Side-chain replacements in a nanobody designed against a peptidylprolyl isomerase

The target is a peptidylprolyl isomerase from Dikarya.

Target sequence: MASPDAQHNEHNGHVQLPSHTGVQRTTLRVGDKETRPTKGDRVVIHYIGRDERGKEFDNTYKRNMPFETEIGTGKVIRGWDEGIIRMTVGEKALLTISPELAYGSEGYPPMIYPNSTLTFEIELIEIKRKETTTQASSTRR

Starting nanobody, numbered sequentially along the chain: QLQLVESGGGLVQAGGSMRLSCAASRNIRNYLMGWHRQAPGKQRELVAKIFDDRTIYADSVKGRFTISRDNTKNTVYLQMNSLKVEDTAVYYCAALGAGLRETYWGQGTQVTVSS

Computed backbone of the complex, before any changes:
């Protein structure tokens, strides 16, 4: 159990502008290095989410169902919006996300406790481009 | 996206029991599921939450209410025992998925506890 004094002394001490502000991406498997999501695209991912203690709170592989979401538009936590948009198709990466870019000081207990740094192992499987033009949707899929 | 439909509400005498159900339109295994309630003239308040095998209850219902779930039926339950008149409210099912910012809400079901 961390002491109250240790937590107080560590407040914002490890996060400094411009050096370390929210999401760190560590590539575990290199993707195609070319195909990245853009804002408003839908991404299809597998992921494993862990809390600050390393406890798994979600795992799409176990439920055998990839997760699909719009990216870059605030549908998901900021750490995902900022981190996944930098990935390429086929990439697997570990995203380490500070509380400010996840669920903050409130958290969502008992799933996510207050001020939790989260880690997500994310595999980017597919990008479905935003349907803002009909030309993309008319091509053979 | 995720749709939630509550059922099981109705009229019950004080001291009685009632079970609410919340049917989800898809698998809820990895969702934070919960029940909230809103009494007339009051703000919506938490009743209970469940994630995996972990639960949290409001102090006012602790020991009387039990949240549970059946992942094979994509359903969350609220067993309400020793009901009091002050438990009268519209009860709402709620769901939040990992990585998501928005909570999904059901339409609510009325519970009325008469003295």
């Amino acid at each position: 159990m961390a002491s109250p004094d240790a937590q107080h002394n560590e407040h914002n001490g490890h996060v400094q502008l411009p050096s370390h502000t929210g999401v760190q991406r560590t590539t575990l498997r290199v993707g195609d290095k070319e195909t990245r999501p853009t804002k408003g695209d839908r991404v299809v991912i597998h992921y494993i989410g862990r809390d600050e203690r390393g406890k798994e709170f979600d795992n799409t592989y176990k439920r055998n169902m990839p997760f699909e979401t719009e990216i870059g538009t605030g549908k998901v936590i900021r750490g995902w919006d900022e981190g996944i948009i930098r990935m390429t198709v086929g990439e697997k990466a570990l995203l380490t996300i500070s509380p400010e870019l996840a669920y903050g000081s409130e958290g969502y207990p008992p799933m996510i406790y207050p001020n939790s740094t989260l880690t997500f192992e994310i595999e980017l499987i597919e990008i479905k481009r935003k349907e803002t033009t009909t030309q993309a949707s008319s091509t053979r899929r | 996206q995720l749709q939630l439909v509550e059922s099981g509400g109705g009229l019950v005498q004080a001291g009685g029991s009632m079970r609410l159900s919340c049917a989800a339109s898809r698998n809820i295994r990895n969702y934070l599921m919960g029940w909230h309630r809103q009494a007339p003239g009051k703000q919506r308040e938490l009743v209970a939450k469940i994630f995996d095998d972990r639960t949290i209850y409001a102090d006012s219902v602790k020991g009387r209410f039990t949240i549970s779930r059946d992942n094979t039926k994509n359903t969350v339950y609220l067993q309400m025992n020793s009901l009091k008149v002050e438990d009268t409210a519209v009860y709402y099912c709620a769901a939040l998925g990992a990585g998501l910012r928005e909570t999904y809400w059901g339409q609510g079901t009325q519970v009325t506890v008469s003295s």

All structures and effects described here come from computation, and none has been measured by experiment.

F51M, in CDR2 of the starting nanobody, is expected to reduce affinity. The phenylalanine rests against target F57 and M111, whereas the methionine mutant cannot be placed reliably on the target. A flexible side chain is probably a poor substitute for a flat ring here.

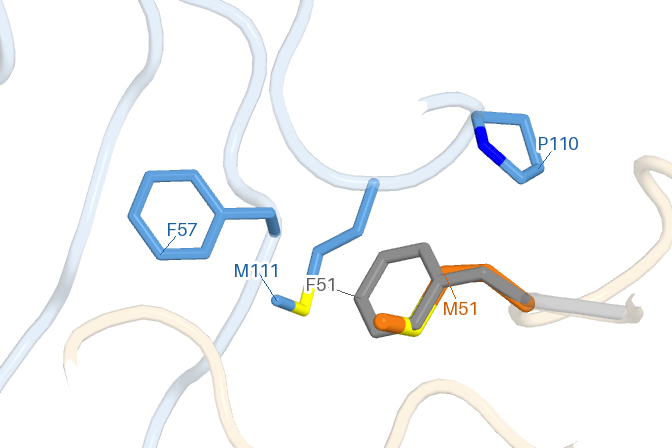
F51M laid onto the parent's pose, with the old side chain in gray, the new one in orange and target F57, P110 and M111 in blue. In every panel, a dashed line is a polar contact in that particular model; the text follows the consensus of the predictions, so the two can differ.

L96W, in CDR3, gives a poorer predicted binder. The leucine contacts target Y108, and with tryptophan no dependable binding mode emerges, suggesting too little room for an indole.

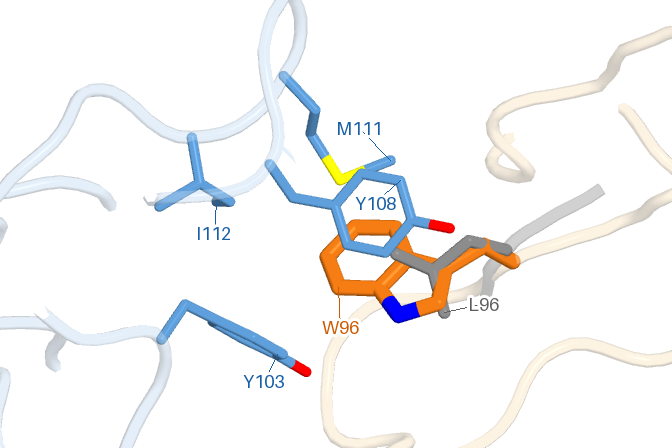
L96W with target Y103, Y108, M111 and I112.

R54E, in CDR2, is expected to enhance affinity. Both side chains lie against target P110, and the glutamate gives up the arginine's hydrogen bond to that residue's backbone, so the contacts do not explain the gain. A negative charge may be better suited to nearby target R53 and K55. This mutant becomes the parent, the design on which further replacements are made.

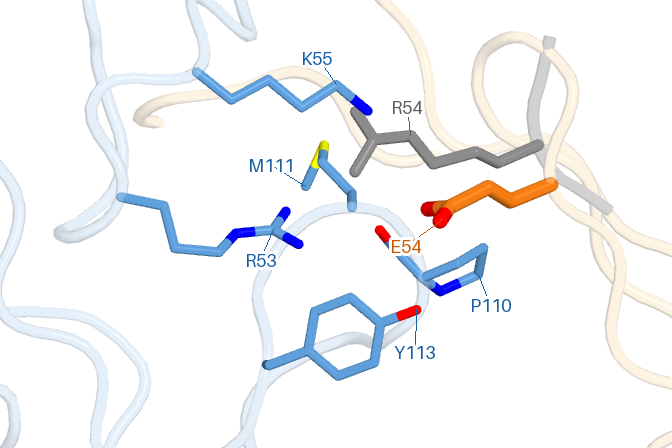
R54E with target R53, K55 and P110.

E54M, at the same position, brings a predicted loss. Methionine touches target P110 just as glutamate does, which suggests that the advantage of glutamate lies in its charge more than its packing.

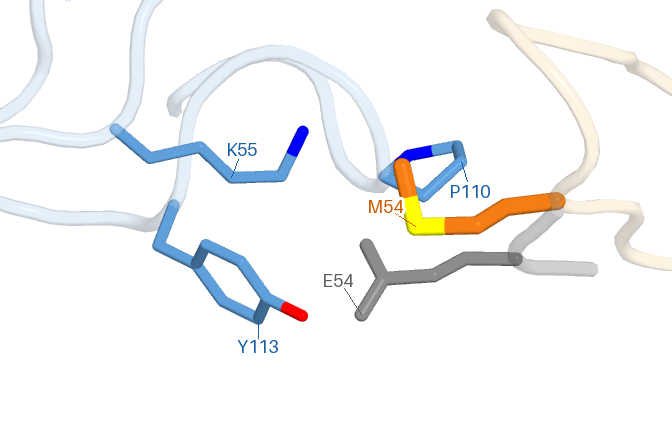
E54M with target K55, P110 and Y113.

L32F, in CDR1, is predicted to be very harmful. The leucine sits against target Y108 and M111, but the mutant yields no convincing complex. The larger, rigid ring probably fits this hydrophobic patch badly.

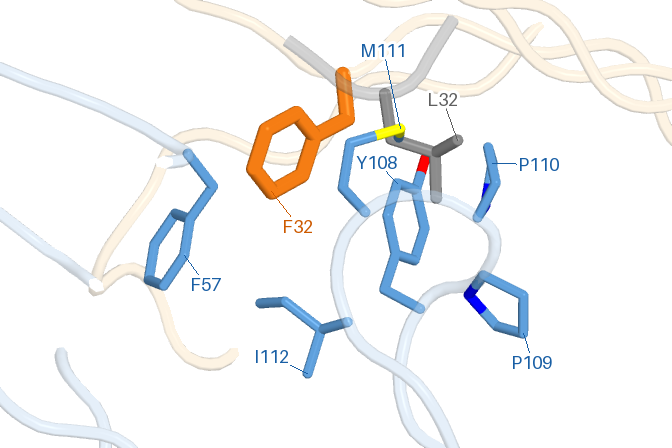
L32F with target F57, Y108 and M111.

N30D, also in CDR1, causes a large predicted loss. The asparagine hydrogen-bonds to target D58, while aspartate loses that bond and sets one negative charge beside another. New salt bridges, from binder D30 to target R63 and from binder E102 to target K75, apparently cannot compensate.

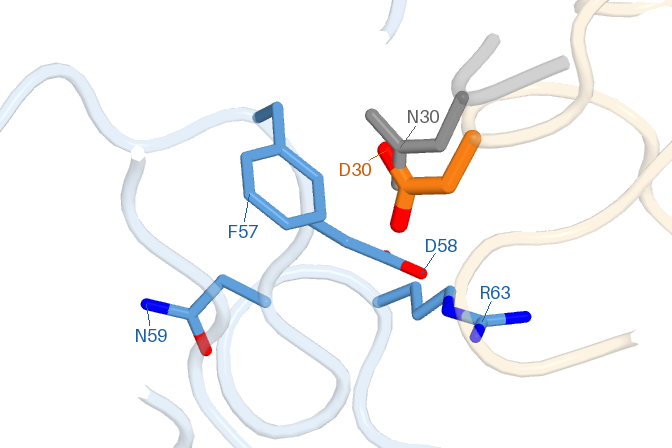
N30D with target D58, N59 and R63.

L100G, in CDR3, is expected to reduce affinity. The backbone hydrogen bond to target Y103 survives, but packing against target F67 disappears with the side chain. The lost hydrophobic contact is a likely cause, and glycine may also loosen the loop.

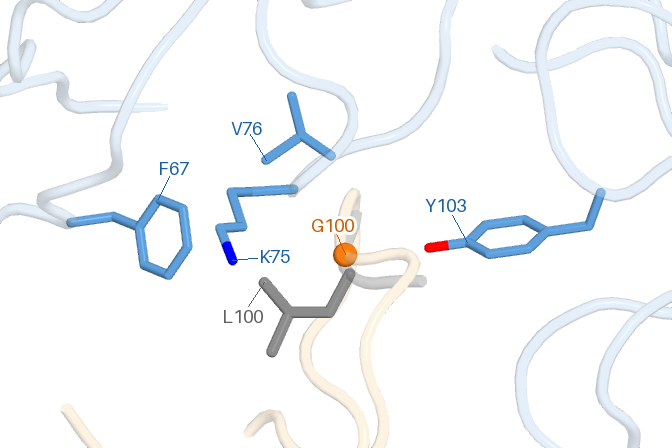
L100G with target F67, V76 and Y103.

The F51R mutant is a poorer predicted binder. In place of the ring's packing against target F57, P110 and M111, arginine hydrogen-bonds to the F57 backbone and forms a salt bridge with target D58, close to the like charge of target R63. The nanobody shifts, bringing its R29 to target R63 and M65 and its R26 near target R42, while its N30 parts from D58 and its E54 from P110. The new polar contacts seem not to repay this disruption.

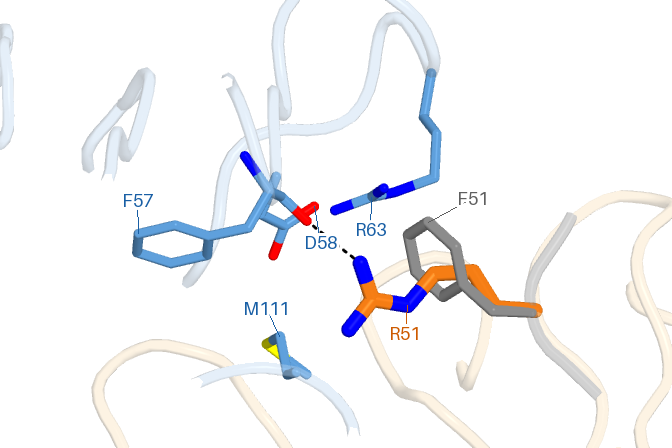
F51R, with the parent laid onto the new pose, beside target F57, D58, R63 and M111.

D52N, in CDR2, leaves predicted affinity essentially unchanged. The aspartate's salt bridge with target K55 is lost, the asparagine finds no lasting partner, and binder R101 stops packing against target I77. That salt bridge appears to contribute little. The parent retains D52.

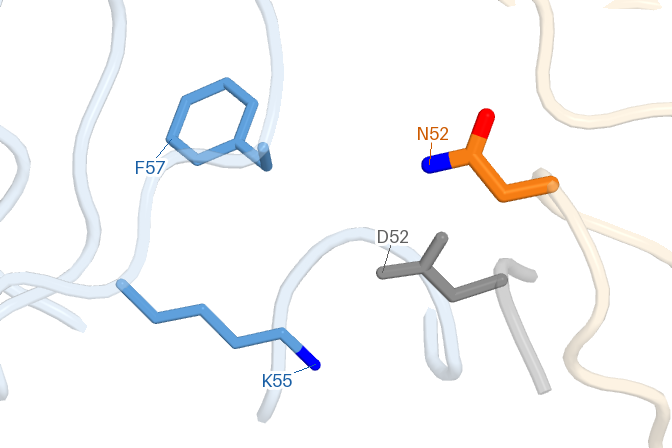
D52N with target K55 and F57.

G99K, in CDR3, is predicted to be harmless but no help, and is not carried forward. The backbone hydrogen bond with target I77 persists, and the lysine reaches target Y47, F67 and W80, hydrogen-bonding to Y47 and pairing with target D58 near the positive R63. The bond to target Y103 passes from position 99 to binder G97. Binder K49 and A98 gain packing, while F51 loses target P110 and L100 loses target F67. These gains and losses may simply cancel.

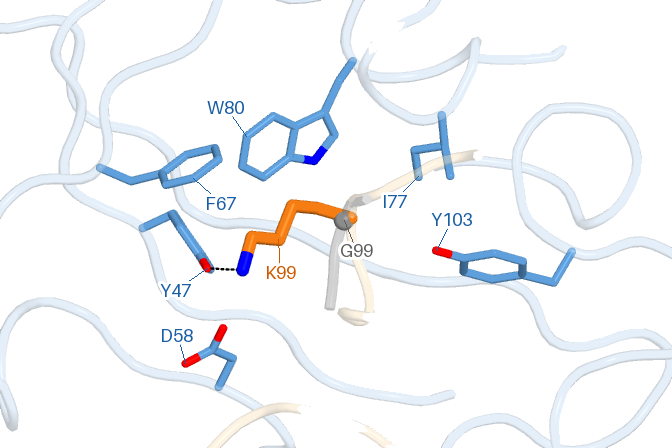
G99K with target Y47, D58, F67, I77, W80 and Y103.

F51P is expected to reduce affinity sharply. The ring that contacts target F57, P110 and M111 is removed, and no trustworthy placement of the mutant is found. Proline may additionally distort the CDR2 backbone.

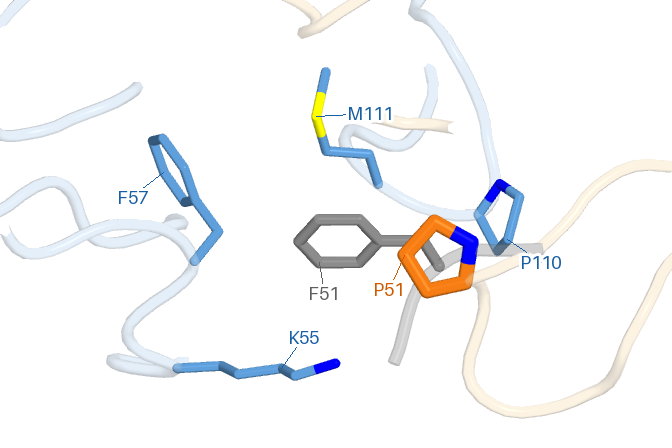
F51P laid onto the parent's pose, with target F57, P110 and M111.

L32W produces a much poorer predicted binder. Tryptophan still meets target Y108 and M111, but the nanobody moves, separating binder N30 from target D58 and binder F51 from target F57. Instead, binder N27, N30 and K49 gain contacts with target M65, R63 and Y108, respectively. As with phenylalanine, excess bulk at position 32 is the likely problem.

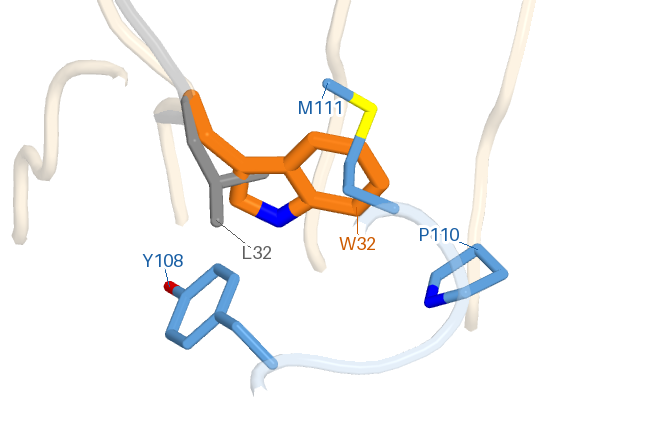
L32W, with the parent laid onto the new pose, beside target Y108, P110 and M111.

G97R, in CDR3, brings a large predicted gain. Glycine only grazes target Y103, whereas arginine hydrogen-bonds to target Y47, forms a salt bridge with D58 and lies against F67. Elsewhere, binder E54 pairs with target K55, and binder N30 and A98 touch target R63 and M111, respectively. A long cationic side chain seems to suit this aromatic and acidic site despite the nearby charge of R63. Unlike lysine at 99, it gets there without costing binder L100 its contact with F67. The parent is now R54E+G97R.

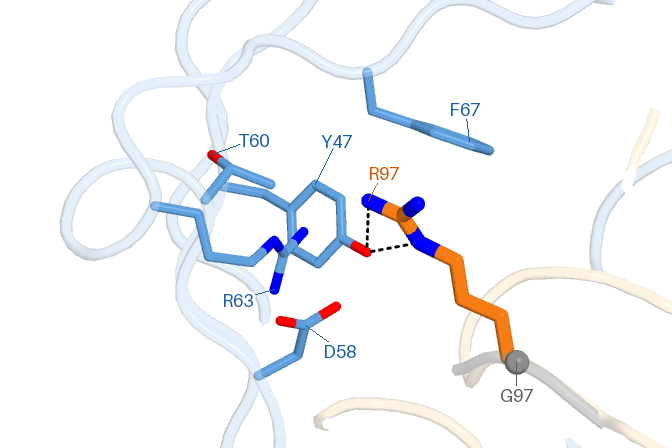
G97R with target Y47, D58, R63 and F67.

L100M is predicted to be neutral, and the parent keeps leucine. Methionine preserves both the packing against target F67 and the backbone hydrogen bond to target Y103. Taken with L100G, this suggests that the position needs a hydrophobic side chain but allows some variation in shape.

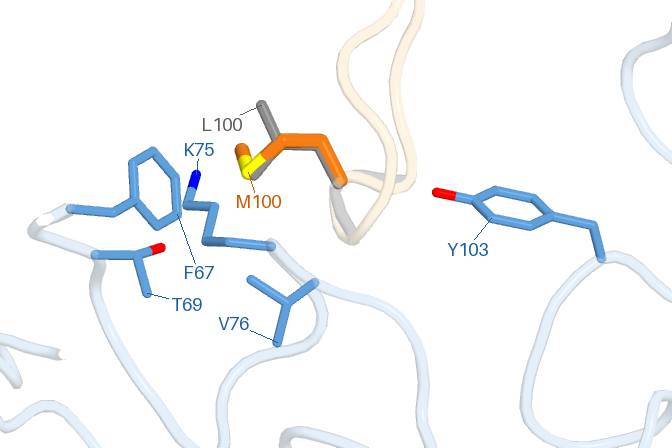
L100M with target F67, V76 and Y103.

With R97S, predicted affinity falls steeply. Serine hydrogen-bonds to target D58, but lacks the arginine's salt bridge and its contacts with target Y47 and F67. Reach and positive charge appear to matter much more than relief from repulsion by target R63.

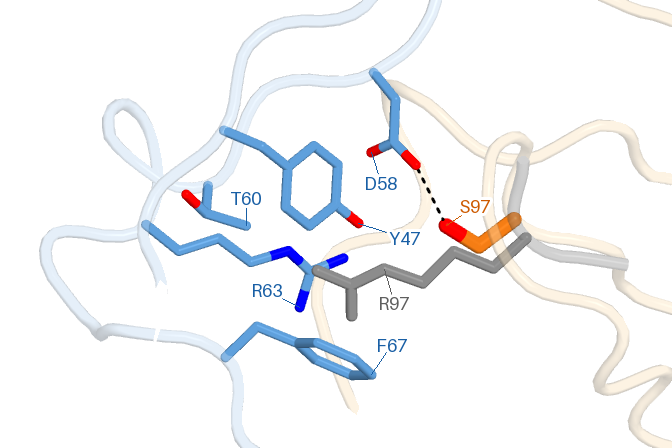
R97S with target Y47, D58, R63 and F67.

R101Y, in CDR3, is predicted to be strongly harmful. Arginine runs along target G74, K75, V76 and I77, while tyrosine retains only the backbone hydrogen bond with K75 and packing against V76. Binder E54 also loses its salt bridge to K75. A stiff ring probably cannot follow this loop as the flexible arginine does.

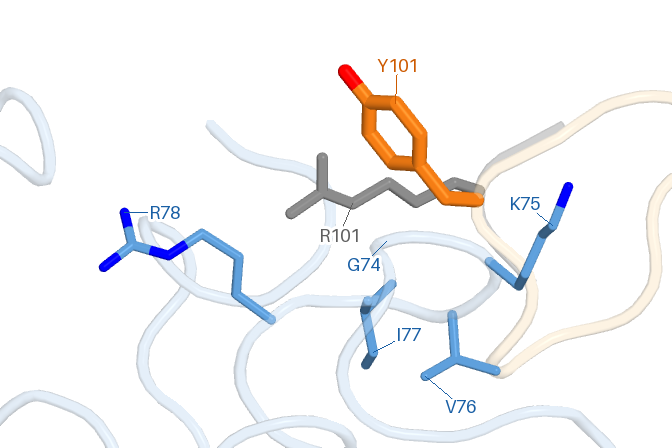
R101Y with target G74, K75, V76 and I77.

T103P, in CDR3, is expected to enhance affinity and is kept. Threonine scarcely reaches target Y108, whereas proline settles against it. Binder R101 gains a hydrogen bond to the target G74 backbone and a salt bridge with target D81, while giving up packing against K75. Binder N30 loses contact with target R63, which binder R29 now approaches. Proline may help both by meeting the aromatic ring and by stiffening CDR3.

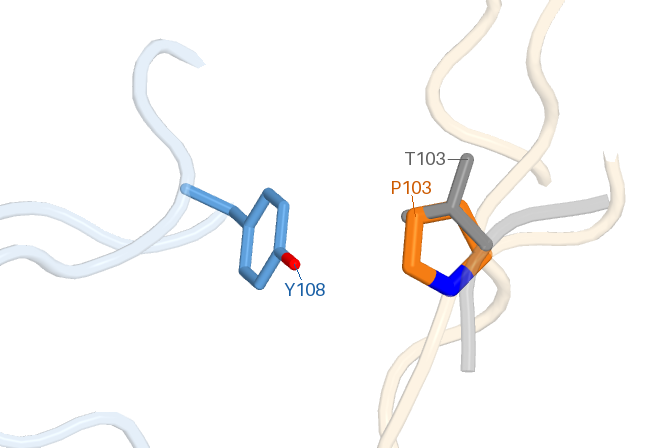
T103P with target Y108.

The best design of the series is R54E+G97R+T103P, a far better predicted binder than the starting nanobody, with a confidently modelled interface.

Its sequence is: QLQLVESGGGLVQAGGSMRLSCAASRNIRNYLMGWHRQAPGKQRELVAKIFDDETIYADSVKGRFTISRDNTKNTVYLQMNSLKVEDTAVYYCAALRAGLREPYWGQGTQVTVSS

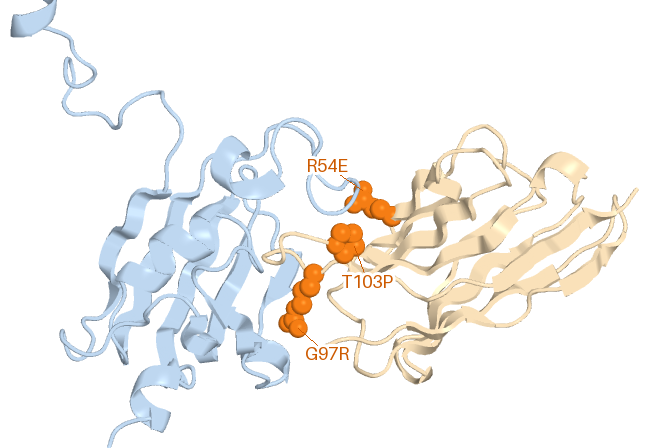
The whole final complex, with the target in pale blue, the nanobody in pale orange and the side chains of R54E+G97R+T103P as orange spheres.

Against this target, the predictions favor a CDR3 with arginine at 97 to reach target Y47, D58 and F67, leucine or methionine at 100 against F67, and arginine at 101 along the target G74–V76 loop and beside D81. Backbone hydrogen bonds from binder positions 99 to 101 tie this segment to target K75, I77 and Y103. The hydrophobic surface formed by target F57, Y108 and M111 is best matched by leucines at binder positions 32 and 96, phenylalanine at 51 and proline at 103. Among the binder's polar positions, neutral asparagine is preferred at 30, next to target D58, and glutamate at 54, near target K55.

The predictions disfavor aromatic bulk at 32 or 96, loss of the aromatic ring at 51, a negative charge at 30, very small residues at 97 or 100, and tyrosine at 101. An added salt bridge does not by itself ensure a predicted gain, particularly when established contacts are lost along with the change.